This site on an EthD family reductase from Erythrobacteraceae posed a mixed chemical problem. Helices rich in alanine and other nonpolar residues lay alongside tyrosines, an asparagine and charges of both signs, so an antibody Fv had to cover hydrophobic surface while satisfying polar groups. Every structure here was computed, and every verdict on binding was inferred from those models rather than measured.

Target sequence: MYRLINLYPTPDDPEEFKRYFVEVHLPLGANVPGAIRRGYAFAPDIQINGDIDCFCVFEADYESKEALLAALATPEAAAAGADVPNYSPKPARSLLYELTEI

Starting Fv: VH: EVQLVESGGGLVKPGGSLRLSCAASGFPFDYAAMNWVRQAPGKGLEWVGRIRSKRHGAPTDYAAPVKGRFTISRDDSKNTLYLQMNSLKSEDTAVYYCTTEWWVLALLELKAYWGQGTLVTVSS VL: QSVLTQPPSVSGAPGQRVTISCTGSSSNSDLKNDVYWYQQLPGTAPKLIIYGNDERQSGVPDRFSASKSGPSASLAITGLQAEDEADYYCQSYDDKSSTLRVFGTGTKVTVL

Co-folded model of the target and the binder:
């Protein structure tokens, strides 16, 4: 299993971020093929132990690295990536890793 | 291939008006936020303003020196960004660049794309 | 009013290390937002080389590195080469309004 995580810093207008993300961005991202699971969370439902600026987390799981890379190469992914600065002018951080089950 | 090509620069008198265009290709323009950045001859970079996508209501943001005089607009059917400059001053003399940036998810990195610039000279 | 202050110039011999500071002041005194670095070679448009405080663009040599600590950011060039002679700008967003982009004053790097 291969996991993508996006971490978004605190925006100037949290309520507008939430509205746009849920109503506009997530439907756009749903066109990207191949995800087994997608999810998100917003502060204050995010608990942080440390000095990390994170307002929003997005997660997606893929069957393999190859499946994730194929998904990221689609026109749908290009549109989703181009949309990010519309609601998060502060850059996100991305984590991409193979999940080892215990 | 991403391309941004500015046009419409030239010589204009103080108090005059000029409209710049930026023709875009090779990326999903209608989803992208677009910026104008200028550089006076021999000087540093100065952000002018930004327009976000129509999906976001096409909101505009401007630097203080140009607010109220400059208007950014977009025509998504033509993949074209515009800068309307009114009440021009000598201090508006600069090369004007259109630029955009977004996450290229296939590369897992932020990419920035700039045009070649167009020169605006405001002189008596 | 946001201001990102850089030294006007730095110089070094080939193979040496130079550093460029970027310090926030006024409405950007905490430098809360990520710092980006642009290289502008003579007669060309600026090129993004560092984003997210320390992430190198693909194709940028390892001898370019950057960091951010508190209200200050720094770009370092080790193993200085003739082709590194350019103007360098930091860029961030205003502490109070992240829709406002702010460029630094710019630094000319001279290779002796």
């Amino acid at each position: 299993m291969y996991r993508l995580i996006n971490l978004y810093p605190t925006p100037d207008d949290p309520e507008e971020f939430k509205r746009y993300f849920v109503e506009v961005h997530l439907p756009l991202g749903a066109n990207v093929p191949g995800a087994i699971r997608r999810g998100y969370a917003f502060a204050p439902d995010i608990q942080i132990n440390g000095d990390i600026d994170c307002f929003c987390v997005f997660e997606a799981d893929y069957e393999s690295k190859e499946a994730l890379l194929a998904a990221l190469a689609t026109p749908e992914a290009a549109a989703a990536g181009a949309d990010v600065p519309n609601y998060s002018p502060k850059p996100a951080r991305s984590l991409l890793y193979e999940l080892t089950e215990i | 291939e991403v391309q941004l090509v500015e046009s419409g620069g030239g010589l204009v008198k103080p108090g005059g008006s000029l409209r710049l265009s930026c023709a875009a290709s090779g990326f999903p323009f209608d989803y992208a936020a677009m910026n104008w950045v200028r550089q006076a001859p021999g000087k540093g970079l100065e952000w002018v303003g930004r327009i976000r996508s129509k999906r976001h209501g096409a909101p505009t943001d401007y630097a203080a020196p140009v607010k109220g005089r400059f208007t950014i607009s977009r025509d998504d059917s033509k993949n074209t960004l515009y800068l309307q400059m009114n009440s021009l001053k000598s201090e508006d003399t600069a090369v004007y660049y259109c630029t955009t940036e977004w996450w290229v998810l296939a590369l897992l990195e932020l990419k920035a794309y700039w045009g070649q610039g167009t020169l605006v000279t405001v002189s008596s | 009013q946001s201001v990102l202050t850089q030294p006007p110039s730095v110089s070094g011999a080939p193979g040496q290390r130079v550093t460029i500071s970027c310090t926030g002041s006024s409405s950007n005194s905490d430098l809360k937002n990520d710092v980006y670095w642009y290289q502008q070679l003579p007669g060309t448009a600026p090129k993004l080389i560092i984003y997210g405080n320390d992430e190198r663009q693909s194709g940028v040599p390892d001898r370019f590195s950057a960091s951010k600590s508190g209200p200050s950011a720094s770009l370092a060039i080790t193993g200085l080469q003739a082709e590194d002679e350019a103007d360098y700008y930091c860029q961030s967003y205003d502490d109070k309004s992240s829709t406002l982009r702010v460029f630094g004053t710019g630094t000319k790097v001279t290779v002796l």

Numbering is sequential along each chain.

## Mutant 1: CDR-H1 and L3

The changes were heavy-chain Ala33→Thr and light-chain Ser97→Asn. The alanine had grazed target Ala82, Pro85 and Asn86, and the serine target Asp12. The pair was predicted to be severely damaging, and the starting design remained the current lead. No reliable pose emerged to show why.

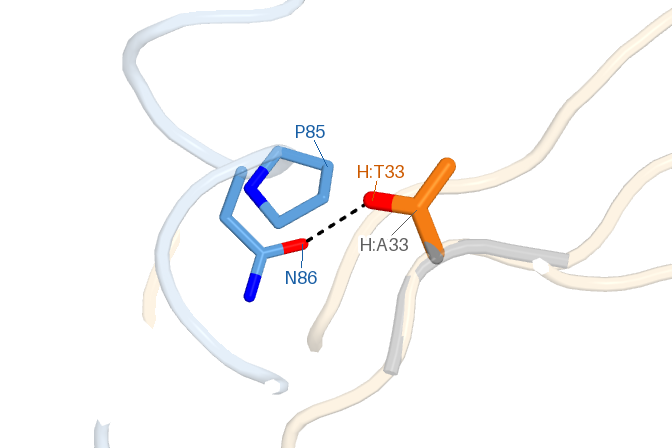
Heavy-chain Ala33→Thr, old side chain gray and new orange, with target Pro85 and Asn86 in blue. These views use one predicted model apiece and draw its polar contacts as dashes; a bond that most other predictions lack is treated as absent in the text.

## Mutant 2: CDR-H1 and L3

Heavy-chain Ala33→Pro changed the same alanine, while light-chain Tyr93→Leu replaced a ring that brushed target Pro89. The modelled interface improved, and both were kept. The proline rested against target Pro85 and Asn86, and the leucine against target Pro89 and Lys90. Closer packing probably outweighed the hydrogen bonds lost by heavy-chain His56 and light-chain Asn33.

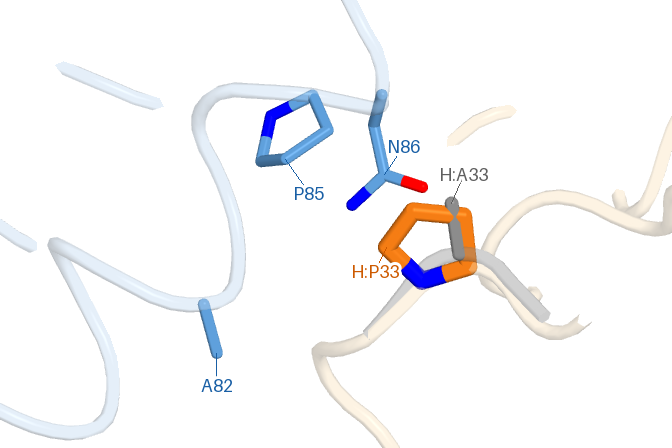
Heavy-chain Ala33→Pro with target Ala82, Pro85 and Asn86.

## Mutant 3: CDR-H2

Heavy-chain Arg55→Ala and His56→Tyr replaced an arginine lying on target Val24 and a histidine against target Tyr20, Asn86 and Tyr87. By the model, this mutant was more likely to bind, and it became the current lead. The alanine made little contact, but the tyrosine kept the histidine's partners and reached target Glu16, suggesting that a larger ring filled this patch better.

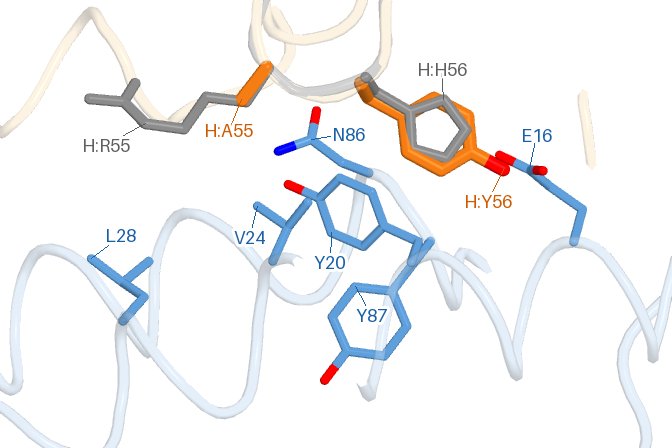
Heavy-chain His56→Tyr and Arg55→Ala with target Glu16, Tyr20, Val24, Asn86 and Tyr87.

## Mutant 4: CDR-H2 and L3

Heavy-chain Tyr56→Glu replaced that ring, and light-chain Ser98→Gly a serine that hydrogen-bonded to target Asp12 and touched Pro89 and Lys90. The pair was computed to be strongly unfavorable and was dropped. The glutamate retained only target Tyr20, and the glycine only the backbone bond to Asp12. Lost packing, the missing serine hydroxyl and repulsion from target Glu16 may all have contributed.

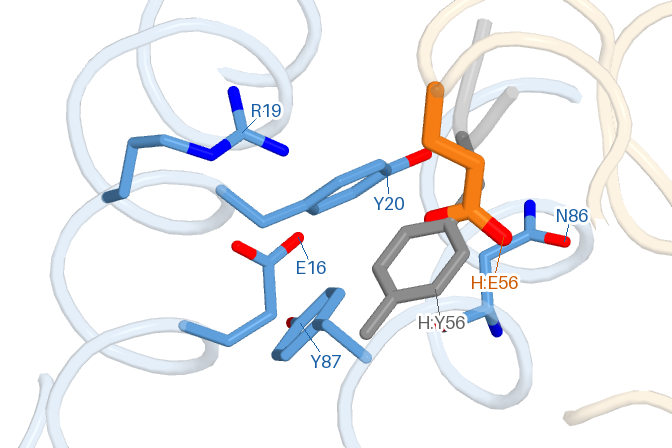
Heavy-chain Tyr56→Glu with target Glu16, Arg19, Tyr20, Asn86 and Tyr87.

## Mutant 5: CDR-H2 and H3

Heavy-chain Tyr56→Asn and Trp102→Gly replaced the same tyrosine and an indole covering target Gly81, Ala82 and Pro85. The modelled interface deteriorated, so the current lead stood. The asparagine touched only target Tyr20, and the glycine hardly reached the surface. New hydrogen bonds from heavy-chain Ser53 and the Trp103 backbone apparently could not replace the aromatic packing.

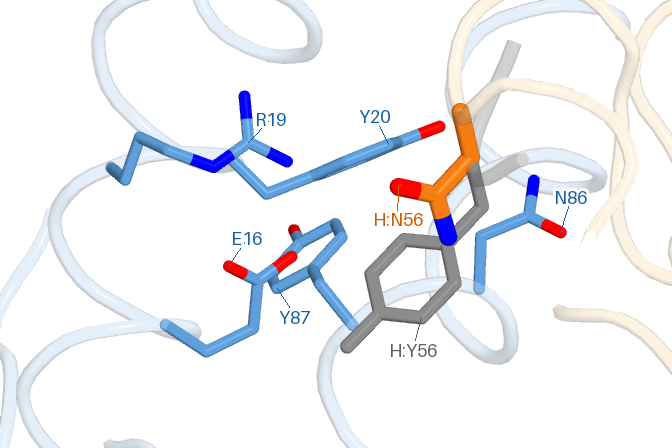
Heavy-chain Tyr56→Asn with target Glu16, Tyr20, Asn86 and Tyr87.

## Mutant 6: CDR-H2, H3 and L1

Heavy-chain Arg52→Lys, Ala55→Leu and Ala106→Ser came with light-chain Asp34→Glu. In that order, the old residues had hydrogen-bonded to the target Asn86 backbone, skimmed target Tyr20 and Val24, paired backbones with target Leu72, and formed a salt bridge with target Arg93. The set was predicted to be advantageous and was carried forward.

The leucine settled against Val24, while the other three preserved their predecessors' contacts. Heavy-chain Tyr56 gained a hydrogen bond to target Glu16, and heavy-chain Trp103 a backbone bond to target Gly81. Covering the hydrophobic valine plausibly helped, though no change was isolated.

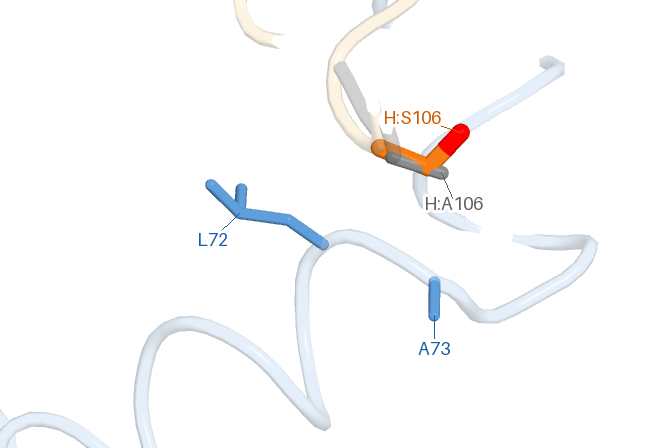
Heavy-chain Ala106→Ser with target Leu72 and Ala73.

## Mutant 7: CDR-H2 and L1

Heavy-chain Tyr56→Asn replaced the ring now bonded to target Glu16, and light-chain Glu34→Asp shortened the partner of target Arg93. This mutant was far less likely to bind, by the model, and was set aside. The asparagine touched target Tyr20 and bonded to the Asn86 backbone; the aspartate kept the salt bridge but left target Pro91. Reduced packing and backbone bonds lost elsewhere were likely causes.

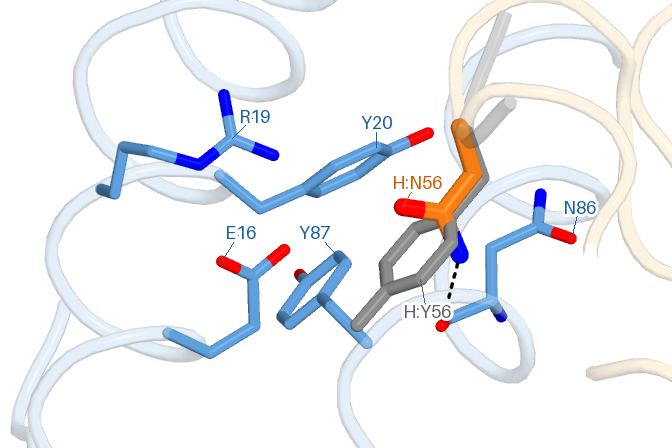
Heavy-chain Tyr56→Asn with target Glu16, Arg19, Tyr20, Asn86 and Tyr87.

## Mutant 8: CDR-H1 and L1

Heavy-chain Tyr31→Phe altered a ring lying on target Leu28, Ala79 and Ala82, and light-chain Asn33→Gly a residue just reaching target Lys90. Both together were predicted to be tolerated, without displacing the current lead. The phenylalanine kept Leu28, Ala79 and a backbone bond to target Asn86, so the hydroxyl seemed dispensable. Light-chain Glu34 lost its salt bridge at no evident net cost.

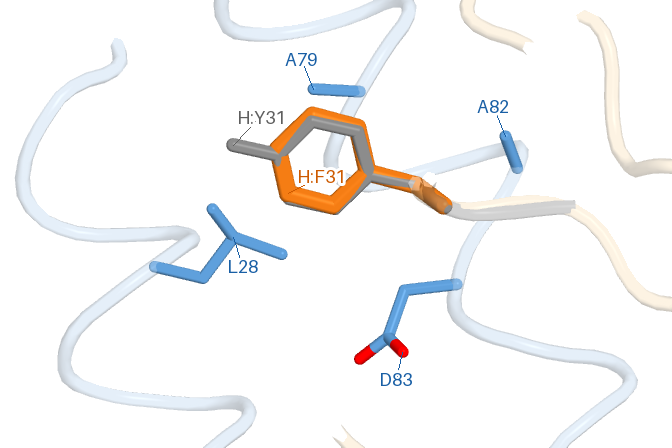
Heavy-chain Tyr31→Phe with target Leu28, Ala79, Ala82 and Asp83.

## Mutant 9: CDR-H1

Heavy-chain Tyr31→Asn alone replaced the same ring. The change was computed to be about neutral and was not kept. The asparagine gave up target Leu28 but retained Ala79, Ala82 and the backbone bond to Asn86, suggesting that this position did not need an aromatic side chain.

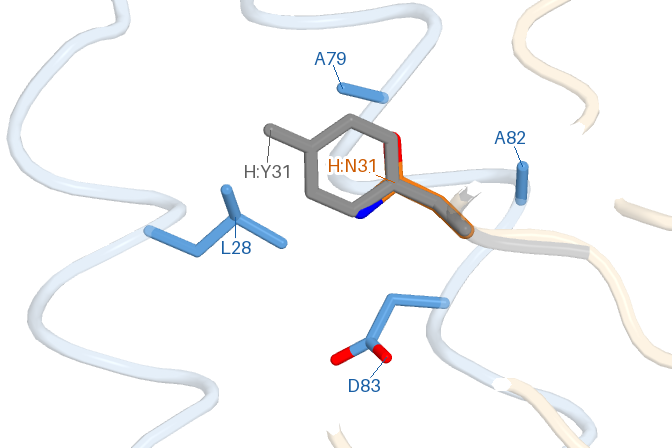
Heavy-chain Tyr31→Asn with target Leu28, Ala79, Ala82 and Asp83.

## Mutant 10: CDR-H3

Heavy-chain Trp103→Ser replaced a residue that lay against target Gly81, Val84, Pro91 and Ala92 and shared a backbone hydrogen bond with Gly81. It was computed to be favorable and entered the current lead. The serine only grazed target Gly81 and Ala82, and neighboring loop residues lost contacts too. These losses did not explain the gain; perhaps the bulky indole had strained the loop's fit.

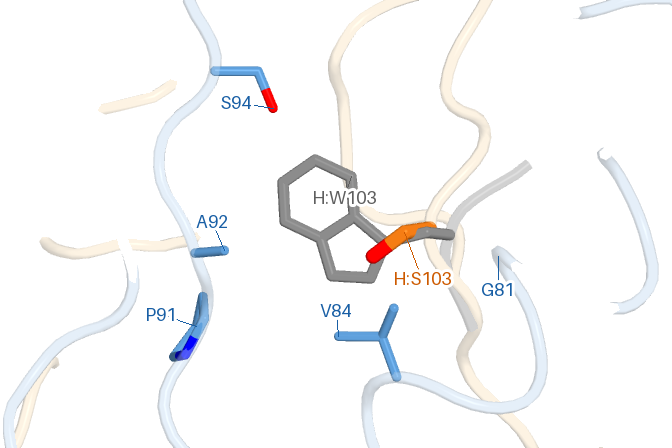
Heavy-chain Trp103→Ser with target Gly81, Val84, Pro91 and Ala92.

## Mutant 11: CDR-H2, H3 and L2

Heavy-chain Ser53→Arg and Leu105→Lys accompanied light-chain Asp54→Asn and Glu55→Arg. The serine had hydrogen-bonded to target Asn86, the leucine brushed target Leu72, the aspartate had no lasting partner, and the glutamate paired with target Arg93. The modelled interface deteriorated sharply, and none was kept.

Heavy-chain Arg53 reached target Tyr20 and formed a salt bridge with Asp83, but the side-chain bond to Asn86 vanished, and heavy-chain Tyr56 lost target Asn86 and Tyr87. Light-chain Arg55 found no partner. Crowding around Asn86 or charge reversal near Arg93 could have been responsible.

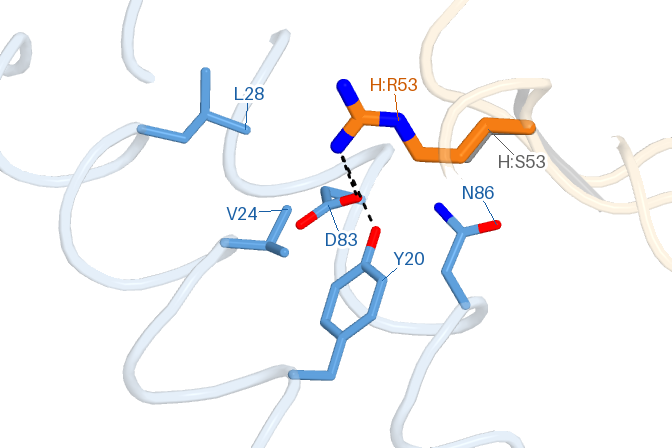
Heavy-chain Ser53→Arg with target Tyr20, Asp83 and Asn86.

## Mutant 12: CDR-H3

Heavy-chain Leu105→Ala and Ser106→Tyr changed two residues touching target Leu72, the leucine only faintly. By the model, binding was about as likely as before, and the current lead stayed. The alanine made only glancing contacts, while the tyrosine hydrogen-bonded to target His25 and met Ala80, Gly81 and Val84. The loop seemed to have traded one fit for a comparable one.

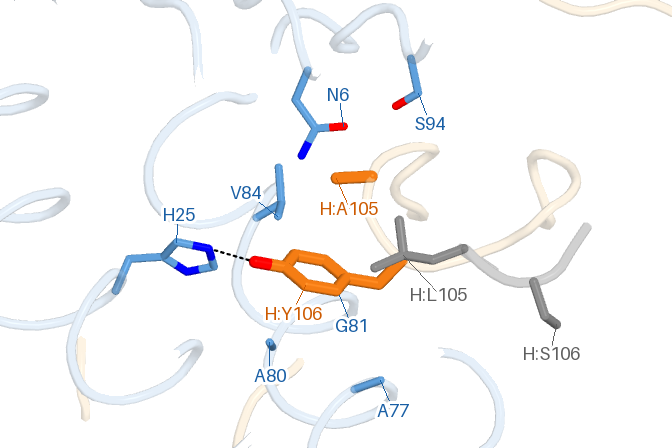
Heavy-chain Ser106→Tyr and Leu105→Ala, the old binder overlaid on the new pose, with target His25, Ala80, Gly81 and Val84.

## Mutant 13: CDR-H1 and H2

Heavy-chain Pro33→His and Tyr56→Thr replaced the proline against target Pro85 and Asn86 and the tyrosine spanning target Glu16, Tyr20, Asn86 and Tyr87. Predicted to be highly damaging, the pair was discarded. The Fv could not be placed with confidence, so crowding by histidine and loss of the tyrosine ring remained conjectures.

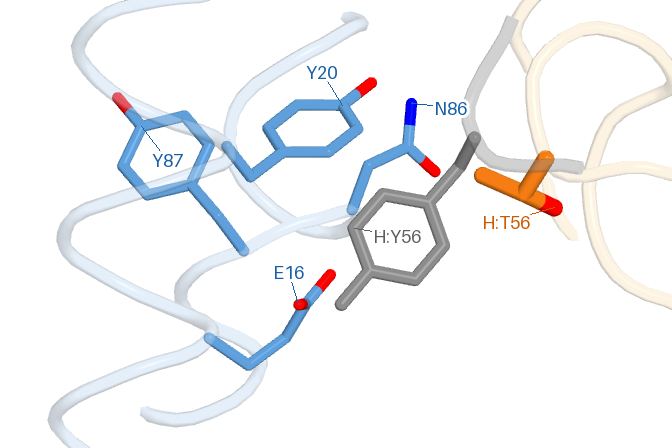
Heavy-chain Tyr56→Thr with target Glu16, Tyr20, Asn86 and Tyr87.

## Mutant 14: CDR-H3 and L1

Heavy-chain Glu101→Ile and light-chain Asn33→Gln altered marginal contacts with target Pro85 and Lys90, respectively. The modelled interface held about level, and neither was adopted. The isoleucine stayed marginal, while the longer glutamine lay against Lys90, a contact apparently worth little.

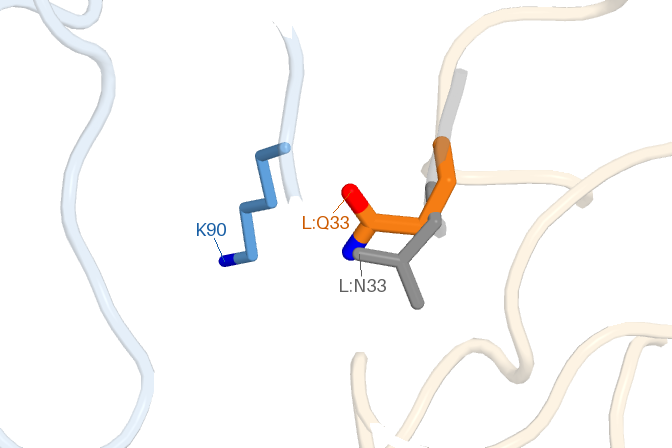
Light-chain Asn33→Gln with target Lys90.

## Mutant 15: CDR-L3

Light-chain Ser97→Thr added a methyl group to a residue skimming target Asp12. It was predicted to be tolerated, leaving the current lead in place. Contact stayed faint, so the methyl probably had little to meet.

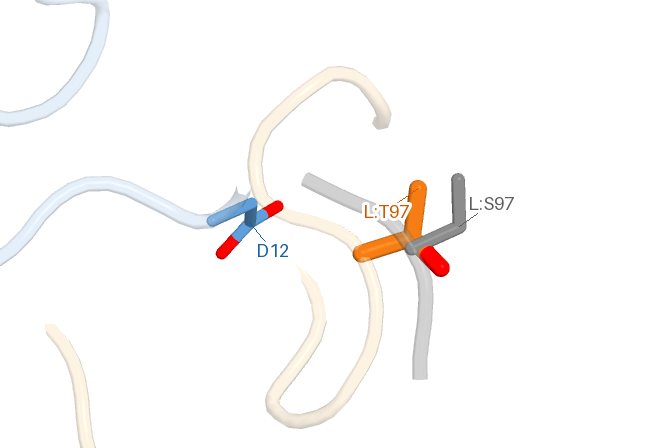
Light-chain Ser97→Thr with target Asp12.

## Mutant 16: CDR-H2, L2 and L3

Heavy-chain Ser53→Thr and Tyr56→Ile joined light-chain Asp54→Thr and Ser98→Asn. The serines had hydrogen-bonded to target Asn86 and Asp12, respectively, the tyrosine filled the patch around target Tyr20, and the aspartate lacked a stable contact. The combination was computed to be very unfavorable and was rejected. Both serine side-chain bonds disappeared, as did the backbone bond to Asp12, and the isoleucine reached only Tyr20. These losses probably added up.

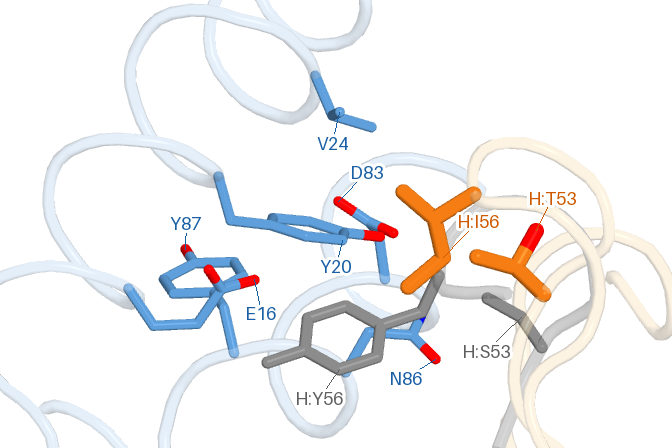
Heavy-chain Tyr56→Ile and Ser53→Thr with target Glu16, Tyr20, Asn86 and Tyr87.

## What the predictions favored

Mutant 10 was the best overall, with a confidently predicted interface, and by the model was far more likely to bind than the starting design. It carried heavy-chain Ala33→Pro, Arg52→Lys, Arg55→Leu, His56→Tyr, Trp103→Ser and Ala106→Ser, with light-chain Asp34→Glu and Tyr93→Leu.

Final Fv: VH: EVQLVESGGGLVKPGGSLRLSCAASGFPFDYAPMNWVRQAPGKGLEWVGRIKSKLYGAPTDYAAPVKGRFTISRDDSKNTLYLQMNSLKSEDTAVYYCTTEWSVLSLLELKAYWGQGTLVTVSS VL: QSVLTQPPSVSGAPGQRVTISCTGSSSNSDLKNEVYWYQQLPGTAPKLIIYGNDERQSGVPDRFSASKSGPSASLAITGLQAEDEADYYCQSLDDKSSTLRVFGTGTKVTVL

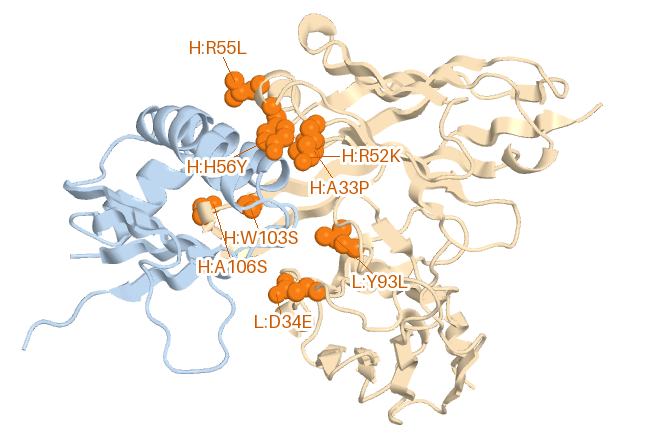
The final complex, target pale blue and binder pale orange, with side chains that differ from the start as orange spheres.

The predictions favored surrounding target Asn86 with heavy-chain residues: a compact proline at 33 and hydrogen bonds from Lys52, Ser53 and the backbone at 31. Beside these, they favored heavy-chain Tyr56 across target Glu16, Tyr20 and Tyr87, and an aliphatic heavy-chain Leu55 on target Val24. Every mutant replacing that tyrosine fared worse, although each carried other changes. The only gain isolated to one change was serine over tryptophan at heavy-chain 103.

On the light chain, the favored design offered acidic Glu34 and Glu55 to target Arg93, nonpolar Leu93 to target Pro89, and the Ser98 hydroxyl to target Asp12. Heavy-chain 31, 101 and 106 and light-chain 33 appeared permissive. The models disfavored combinations that put nonaromatic residues at heavy-chain 56, threonine or histidine at heavy-chain 33, larger residues at heavy-chain 53 or glycine at heavy-chain 102, as well as those that replaced light-chain Ser98 or reversed the charge facing target Arg93.